Designing a minibinder for Peroxisomal membrane protein 11D

The target is Peroxisomal membrane protein 11D from Streptophytina.

Target sequence: MGTTLDVSRAELALVVMYLNKAEARDKLCRAIQYGSKFLSGGQPGTAQNVDKSTSLARKVFRLFKFVNDLHGLISPVPKGTPLPLVLLGKSKNALLSTFLFLDQIVWLGRSGIYKNKERAELLGRISLFCWMGSSVCTTLVEVGEMGRLSSSMKKIEKGLKNGNKYQDEDYRAKLKKSNERSLALIKSAMDIVVAAGLLQLAPTKITPRVTGAFGFITSIISCYQLLPTRPKIKTP

Starting binder sequence: PGPKGPKGKKEEEEEKEEKEARDQVVTDLVAAALLKFFISMPKITFKFVGGESDDFIMKMTTQMIKDFIEDLKIAASVL

The predicted pose of the binder on its target:
Amino acid sequence: MGTTLDVSRAELALVVMYLNKAEARDKLCRAIQYGSKFLSGGQPGTAQNVDKSTSLARKVFRLFKFVNDLHGLISPVPKGTPLPLVLLGKSKNALLSTFLFLDQIVWLGRSGIYKNKERAELLGRISLFCWMGSSVCTTLVEVGEMGRLSSSMKKIEKGLKNGNKYQDEDYRAKLKKSNERSLALIKSAMDIVVAAGLLQLAPTKITPRVTGAFGFITSIISCYQLLPTRPKIKTP
Amino acid sequence: PGPKGPKGKKEEEEEKEEKEARDQVVTDLVAAALLKFFISMPKITFKFVGGESDDFIMKMTTQMIKDFIEDLKIAASVL
Repeated sequence: MGTTLDVSRAELALVVMYLNKAEARDKLCRAIQYGSKFLSGGQPGTAQNVDKSTSLARKVFRLFKFVNDLHGLISPVPKGTPLPLVLLGKSKNALLSTFLFLDQIVWLGRSGIYKNKERAELLGRISLFCWMGSSVCTTLVEVGEMGRLSSSMKKIEKGLKNGNKYQDEDYRAKLKKSNERSLALIKSAMDIVVAAGLLQLAPTKITPRVTGAFGFITSIISCYQLLPTRPKIKTP
Repeated sequence: PGPKGPKGKKEEEEEKEEKEARDQVVTDLVAAALLKFFISMPKITFKFVGGESDDFIMKMTTQMIKDFIEDLKIAASVL
């Protein structure tokens, strides 16, 4: 068990490094998909055609992406993480792996390779419930981790005698991490609404325009999170 | 020396280490159970796609869920 998991982690890490090249392009396409959904309002026309075409193309961009979450499922979690947060994180990885796997079958059905479109769409609905579940797990993890960061930052603040907390390197590092987790929390919470919209769980309140607006915003957040760090530039 | 002296601190550290070891065992058991579930799910999916009867698919799915719940019971027994 332990040796098998160690070999699997190393192999999956290499696959993850290769797959990450497509992530930014996928999130840009996601912004197009959900922006088009907002503009169409679910009605036939060019905007809906762009929504559907981009949605289908993204399933190809995500080919084998479930491997990322399998790697996360068997990867170690930082020491000291409370067990409930550890299990939520593992549950998120399993649910997201399932979603990404089933979504490939949806692509087969929509492309015409698999002829039974009804069975493919059933699997697609199951996959969306898995995605929604993963978003709930992520939201809970981010809430828990932010709570832990807040407590740690308060302890540093109490330990400072006459210093400005914004000058302390340890405090600034935790503040930066807290801001990153806040953004991740907002994104995952909004994606629960997107998933509910796609599943039509509350169609009178979560219309296609609402789903499109929220999905566009979470896509822009993802694009921002993927921006490279710019090197320092000194002018002569 | 009271329970909070040097010996009390050593006992607290040992209790913390024992809890962390149990938590790690539970984590590994749950991760293994989730991985086994993920491997079983594609097998059932391919049979469903291939046209297997609904009764057979339901039997396979039920057994997969039963196995997963049993794995979780084993993990819970460690706590």

All structures and binding changes described here are predictions from a computational model, and none has been measured.

Q: The binder's Val49, in its first helix, rests against the target's Tyr114 and makes a backbone hydrogen bond to it. What happens on changing valine 49 to phenylalanine?

A: The variant scores far below the starting design, which remains the parent sequence, the best design so far and the one on which the next substitution is made. Phe49 touches the target's Tyr114 and Leu108, but the hydrogen bond disappears. Other contacts shift too: the binder's Thr45 and Phe46 leave the target's Phe101, and the binder's Leu35 leaves the target's Leu73. The ring may be too bulky to fit without displacing the helix.

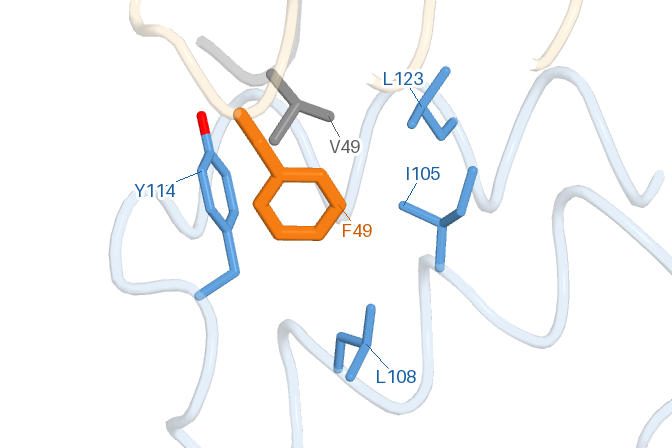
Valine 49 to phenylalanine, with the old side chain in gray, the new one in orange and the target's Ile105, Leu108, Tyr114 and Leu123 in blue. Dashes in these pictures mark polar contacts in a single prediction; the description keeps to bonds found in a majority of the models.

Q: The binder's Ala31 only grazes the target's Leu73. How does alanine 31 to valine fare?

A: It is predicted to be advantageous, and this variant becomes the parent sequence. Val31 sits against the target's Leu73 and Lys90. The binder's Leu35 gains contact with the target's Ile74, and the binder's Glu52 gains a backbone hydrogen bond to the target's Arg119, although the binder's Phe38 loses the target's Thr98 and Phe101. Valine's extra methyl groups probably fill a small gap between the leucine and the hydrocarbon stem of the lysine.

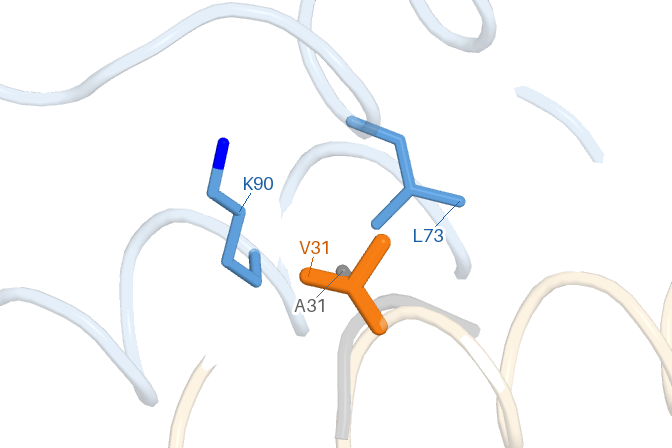
Alanine 31 to valine, beside the target's Leu73 and Lys90.

Q: Next door, the binder's Val30 lies against the target's Leu87. What follows from changing valine 30 to leucine?

A: The substitution is predicted to be severely damaging, so Val30 stays. Leu30 still meets the same target leucine, and the contacts do not explain the drop. One possibility is that the longer side chain fits awkwardly where the two helices meet.

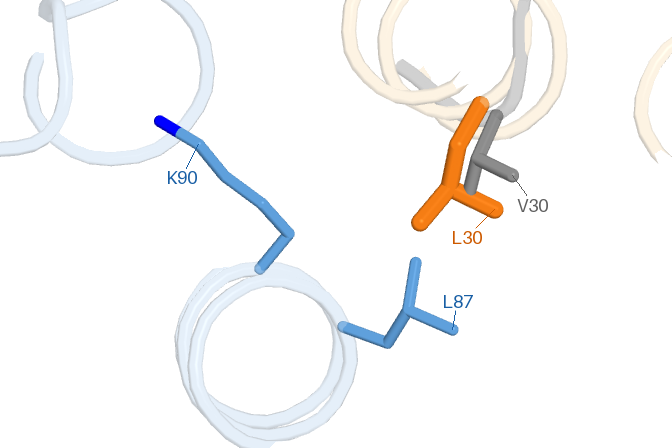
Valine 30 to leucine, with the target's Leu87 and Lys90.

Q: In the parent sequence, Val31 touches the target's Leu73 and Lys90. What does valine 31 to leucine do?

A: This variant scores far below the parent sequence and is dropped. The model cannot place the binder on the target with confidence, so there are no reliable new contacts to describe. Leucine is hydrophobic like valine but reaches farther, which suggests that room here is limited.

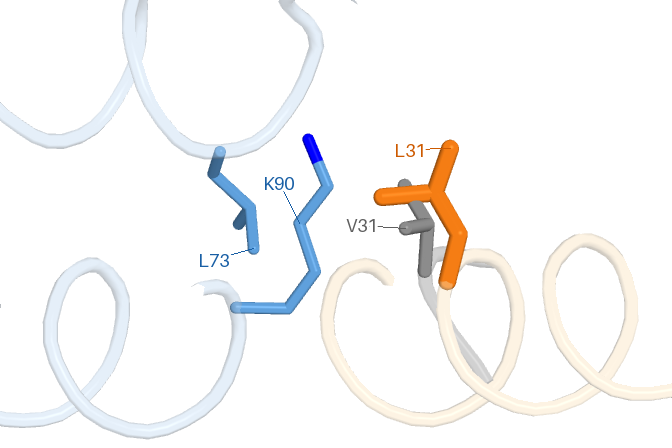
Valine 31 to leucine, with the target's Leu73 and Lys90.

Q: What about an aromatic ring at the same spot beside the target's Leu73 and Lys90, changing the binder's valine 31 to tyrosine?

A: It is predicted to be highly damaging, and Val31 is kept. Where this variant would sit on the target is uncertain. A large, rigid ring with a polar tip probably cannot fit a space that suits valine.

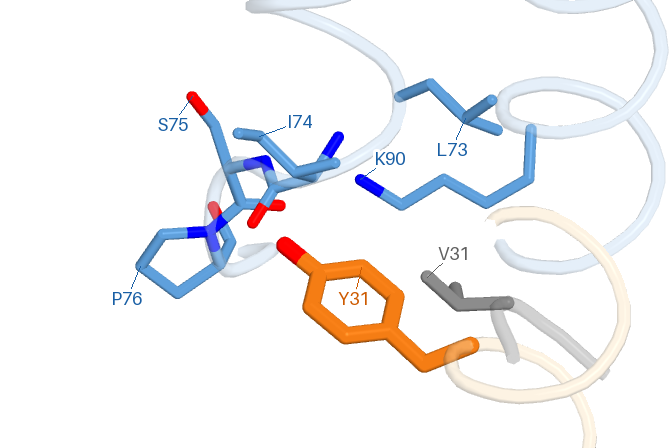
Valine 31 to tyrosine, near the target's Leu73, Ile74, Ser75, Pro76 and Lys90.

Q: A turn along the helix, the binder's Leu34 nestles among the target's Leu73, Lys90 and Ala94. What is the effect of leucine 34 to arginine?

A: The variant scores far below the parent sequence, which retains Leu34. No trustworthy bound arrangement emerges. Arginine would bring a positive charge into a largely nonpolar site next to the target's positive Lys90, so the cost of burying a charge and the repulsion may both contribute.

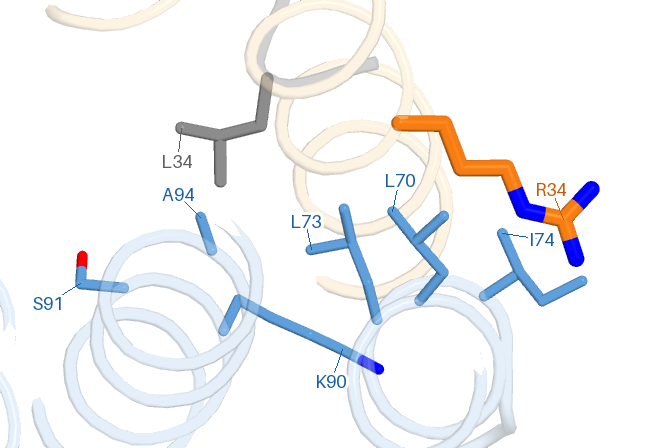
Leucine 34 to arginine, with the variant overlaid on the earlier design's pose among the target's Leu70, Leu73, Ile74, Lys90, Ser91 and Ala94.

Q: The binder's Phe48 contacts the target's Arg119, Leu122 and Leu123, and makes a backbone hydrogen bond to that arginine. How does the design respond to phenylalanine 48 to aspartate?

A: The substitution is predicted to be tolerated, scoring about level with the parent sequence, and is not carried forward. Asp48 has no consistent contact with the target. The binder's Thr45 and Phe46 leave the target's Phe101, and the binder's Val49 loses its hydrogen bond. Meanwhile, the binder's Phe38 regains the target's Thr98 and Phe101, and the binder's Met41 reaches the target's Leu102. These gains may offset the losses, or Phe48 may contribute less than its contacts suggest.

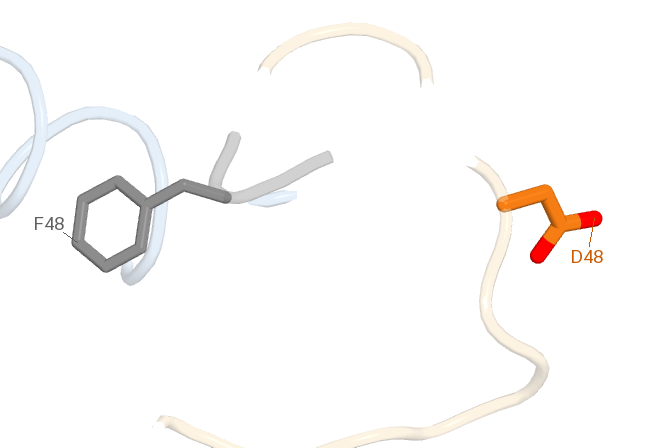
Phenylalanine 48 to aspartate, with the old binder overlaid on the new pose and no target residue near enough to draw.

Q: Back at the binder's Val31, which meets the target's Leu73 and Lys90, what comes of valine 31 to methionine?

A: It scores far below the parent sequence and is set aside. Met31 touches the target's Leu73 and Ile74 but no longer Lys90. Even a flexible side chain does poorly here. Taken with alanine, leucine and tyrosine, this suggests a space that alanine underfills and that longer side chains overfill.

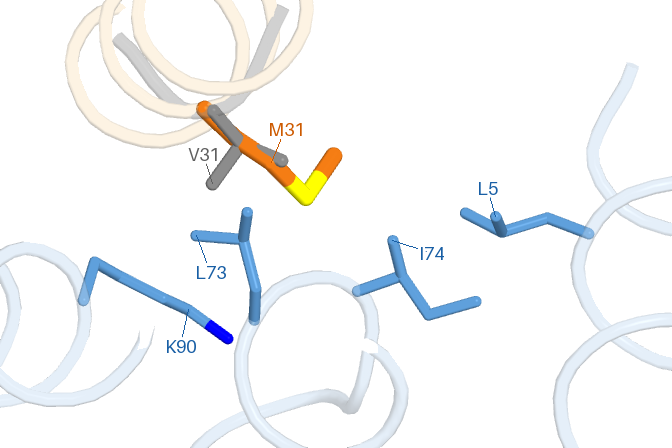
Valine 31 to methionine, with the target's Leu5, Leu73, Ile74 and Lys90.

Q: The parent sequence still has Phe48 against the target's Arg119, Leu122 and Leu123. How does phenylalanine 48 to methionine compare?

A: The two score about the same, so Phe48 remains. Met48 touches the target's Arg119 and Leu123 and makes backbone hydrogen bonds to the target's Tyr114 and Arg119. The binder's Val49 loses its own bond to that tyrosine, while the binder's Phe38, Met41 and Thr45 gain packing. Since both aspartate and methionine are tolerated, the aromatic ring at this position appears dispensable.

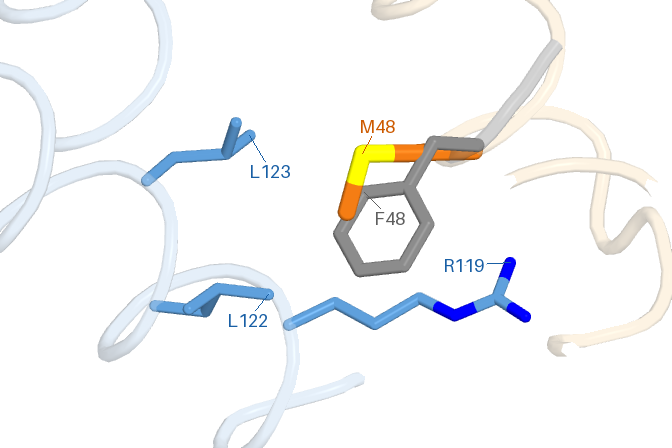
Phenylalanine 48 to methionine, beside the target's Arg119, Leu122 and Leu123.

Q: The binder's Met41 lies across the target's Thr98 and Phe101. What happens with methionine 41 to arginine?

A: The change is predicted to be damaging, and Met41 is retained. Arg41 finds no lasting partner on the target. Both side chains are long and flexible, but arginine's charged end probably favors water over this mostly nonpolar surface, leaving methionine's packing unreplaced.

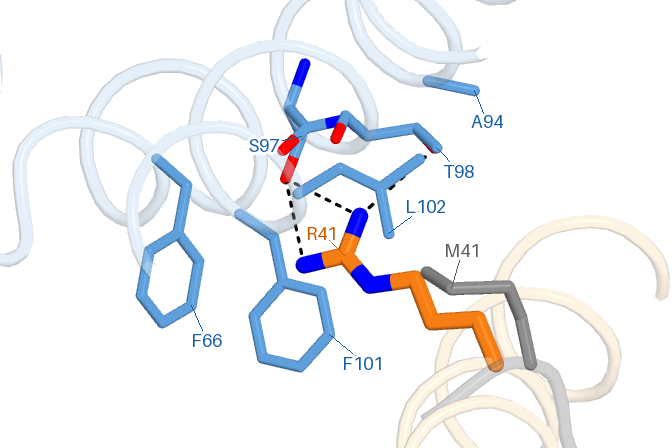
Methionine 41 to arginine, with the target's Phe66, Ala94, Ser97, Thr98, Phe101 and Leu102.

Q: Pro42 lies within the binder's first helix and touches the target's Phe101. What does proline 42 to valine bring?

A: This variant scores above the parent sequence and takes its place, carrying both Val31 and Val42 forward. Val42 keeps the contact with the target's Phe101. The binder's Phe38 recovers the target's Thr98 and Phe101, and the binder's Val31 adds the target's Ile74. Proline lacks the backbone amide hydrogen that a regular helix uses for bonding, so valine may let the helix settle more evenly against the target while keeping the site nonpolar.

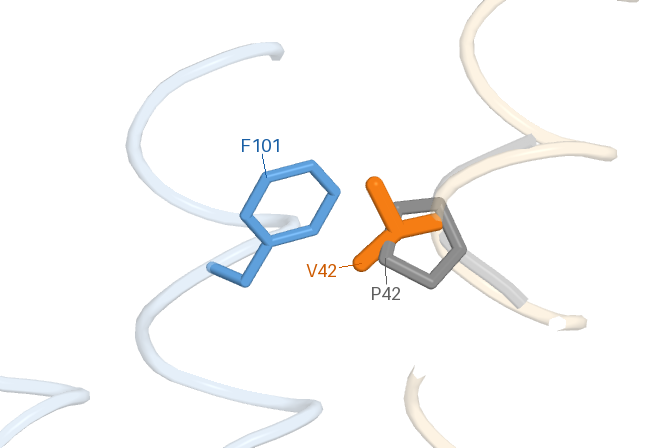
Proline 42 to valine, next to the target's Phe101.

Q: In the loop after the first helix, the binder's Glu52 makes a backbone hydrogen bond to the target's Arg119. Does glutamate 52 to aspartate make a difference?

A: It is predicted to be tolerated, with no clear gain, and the parent sequence is unchanged. Asp52 makes the same hydrogen bond. A backbone interaction probably depends little on side-chain length, and the negative charge is preserved as well.

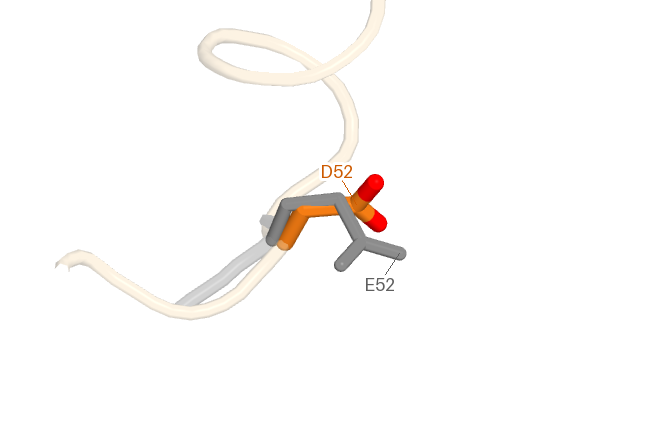
Glutamate 52 to aspartate, with no target residue close enough to be shown.

Q: In the binder's second helix, Asp54 forms a salt bridge with the target's Arg119. What is the result of aspartate 54 to asparagine?

A: The variant scores roughly level with the parent sequence and is not adopted. Asn54 forms a hydrogen bond to the same arginine, while the binder's Val31 loses touch with the target's Ile74. A neutral polar partner seems to serve about as well as a charged one, perhaps because surrounding water weakens the salt bridge.

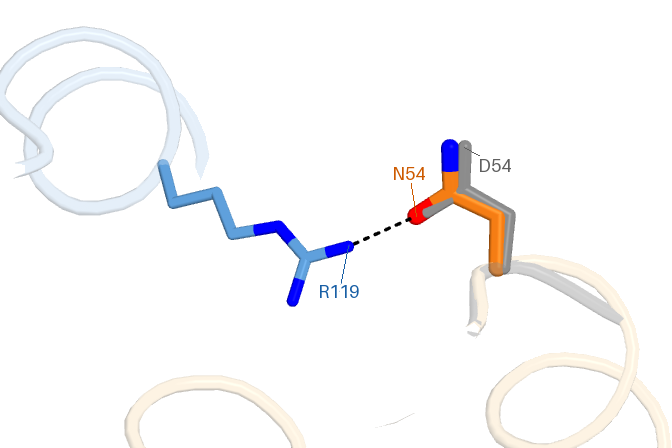
Aspartate 54 to asparagine, with the target's Arg119.

Q: The binder's Val49 still leans on the target's Tyr114. How does valine 49 to lysine turn out?

A: It scores below the parent sequence, so Val49 stays. Lys49 also touches that tyrosine, and the only contact lost is a distant one, between the binder's Leu79 and the target's Leu83. The contacts offer no clear explanation, but the results with lysine and phenylalanine together suggest that a compact nonpolar side chain suits this site.

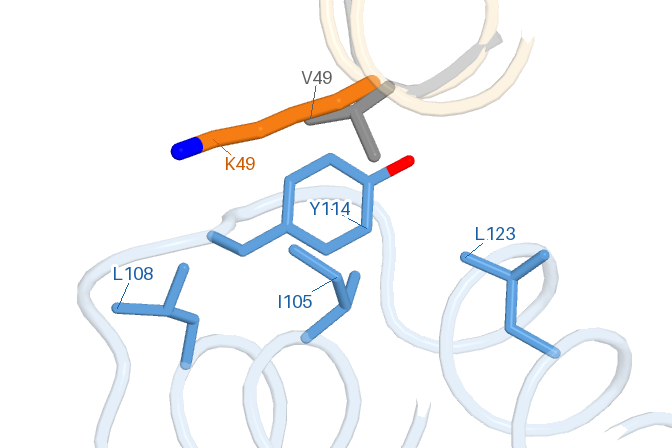
Valine 49 to lysine, among the target's Ile105, Leu108, Tyr114 and Leu123.

Q: The binder's Glu20 just brushes the target's Lys79. What follows from glutamate 20 to alanine?

A: The substitution is predicted to be neutral and is not kept. Ala20 makes no persistent contact with the target. Opposite charges can attract, but this glancing pair at the edge of the interface probably contributes little.

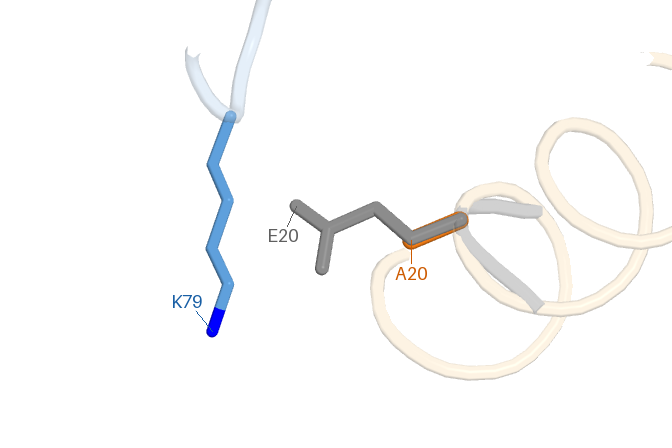
Glutamate 20 to alanine, near the target's Lys79.

Q: The binder's Leu35 presses against the target's Leu73 and Ile74. How does leucine 35 to serine fare?

A: It is predicted to be tolerated, scoring about the same, and the parent sequence keeps Leu35. Ser35 only skims those target residues. Giving up hydrophobic contact at so little cost suggests that this position lies on the rim of the patch.

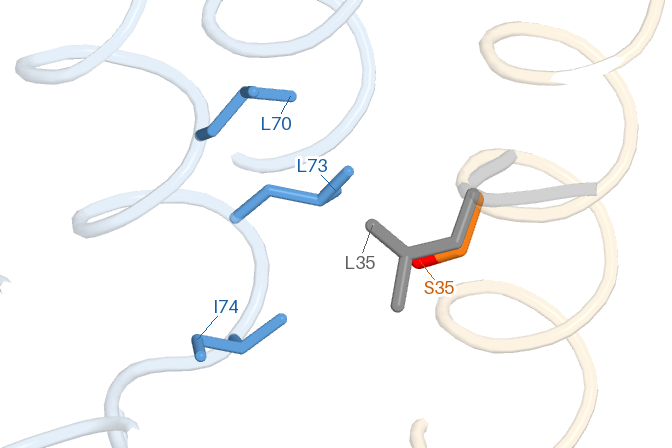
Leucine 35 to serine, with the target's Leu70, Leu73 and Ile74.

Q: The binder's Glu20 remains in faint contact with the target's Lys79. What if its charge is reversed, changing glutamate 20 to arginine?

A: The variant scores on a par with the parent sequence, so Glu20 stays. Arg20 has no stable target contact, and the binder's Leu79 loses the target's Leu83. With negative, neutral and positive side chains all scoring alike, charge here appears unimportant.

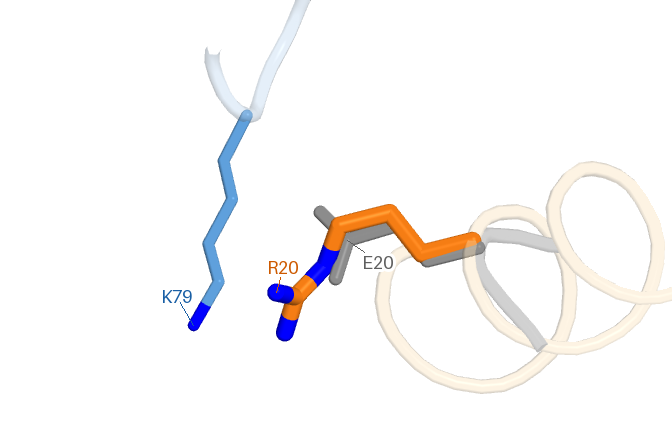
Glutamate 20 to arginine, near the target's Lys79.

Q: The binder's Val26 touches the target's Leu83. What is the effect of valine 26 to leucine?

A: It is predicted to be tolerated without clear benefit and is not carried forward. Leu26 reaches the target's Leu87 as well as Leu83, while the binder's Leu79 loses its contact with the latter. There seems to be room for a longer side chain, though the gain and loss may cancel.

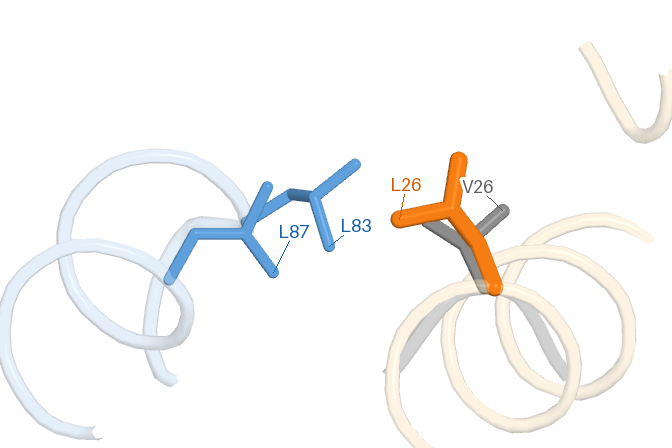
Valine 26 to leucine, beside the target's Leu83 and Leu87.

The best design overall carries two substitutions, alanine 31 to valine and proline 42 to valine. It scores far above the starting design, and its interface is predicted with confidence.

Final binder sequence: PGPKGPKGKKEEEEEKEEKEARDQVVTDLVVAALLKFFISMVKITFKFVGGESDDFIMKMTTQMIKDFIEDLKIAASVL

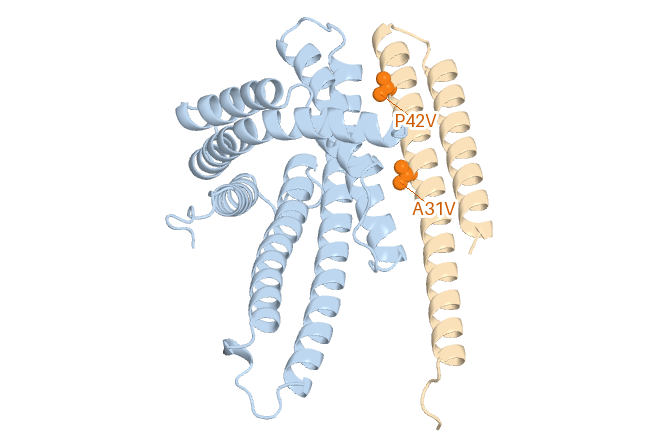
The whole final complex, with the target in pale blue, the binder in pale orange and the substituted side chains, Val31 and Val42, as orange spheres.

For this target, the predictions favor a long helix whose nonpolar face fits closely against the target's helices. The binder's Val30 meets the target's Leu87, and the binder's Val31 and Leu34 sit by the target's Leu73 and Lys90. Farther along, the binder's Phe38, Met41, Val42, Thr45 and Phe46 gather around the target's Phe101. Of the side chains tried, compact valine is favored at binder positions 30, 31 and 49, the last beside the target's Tyr114. Nonpolar leucine and methionine are favored at binder positions 34 and 41, and valine over proline at 42. The binder's Phe38 looks central, but like Thr45 and Phe46 it is never substituted, so its role is inferred from contacts alone.

The predictions are more permissive at binder positions 20, 26, 35, 48, 52 and 54, where the substitutions tried make little difference, even when they remove a salt bridge or an aromatic contact. They argue against larger side chains at binder positions 30, 31 and 49, against positive charge at 34, 41 and 49, and against proline at 42, within the contacting helix.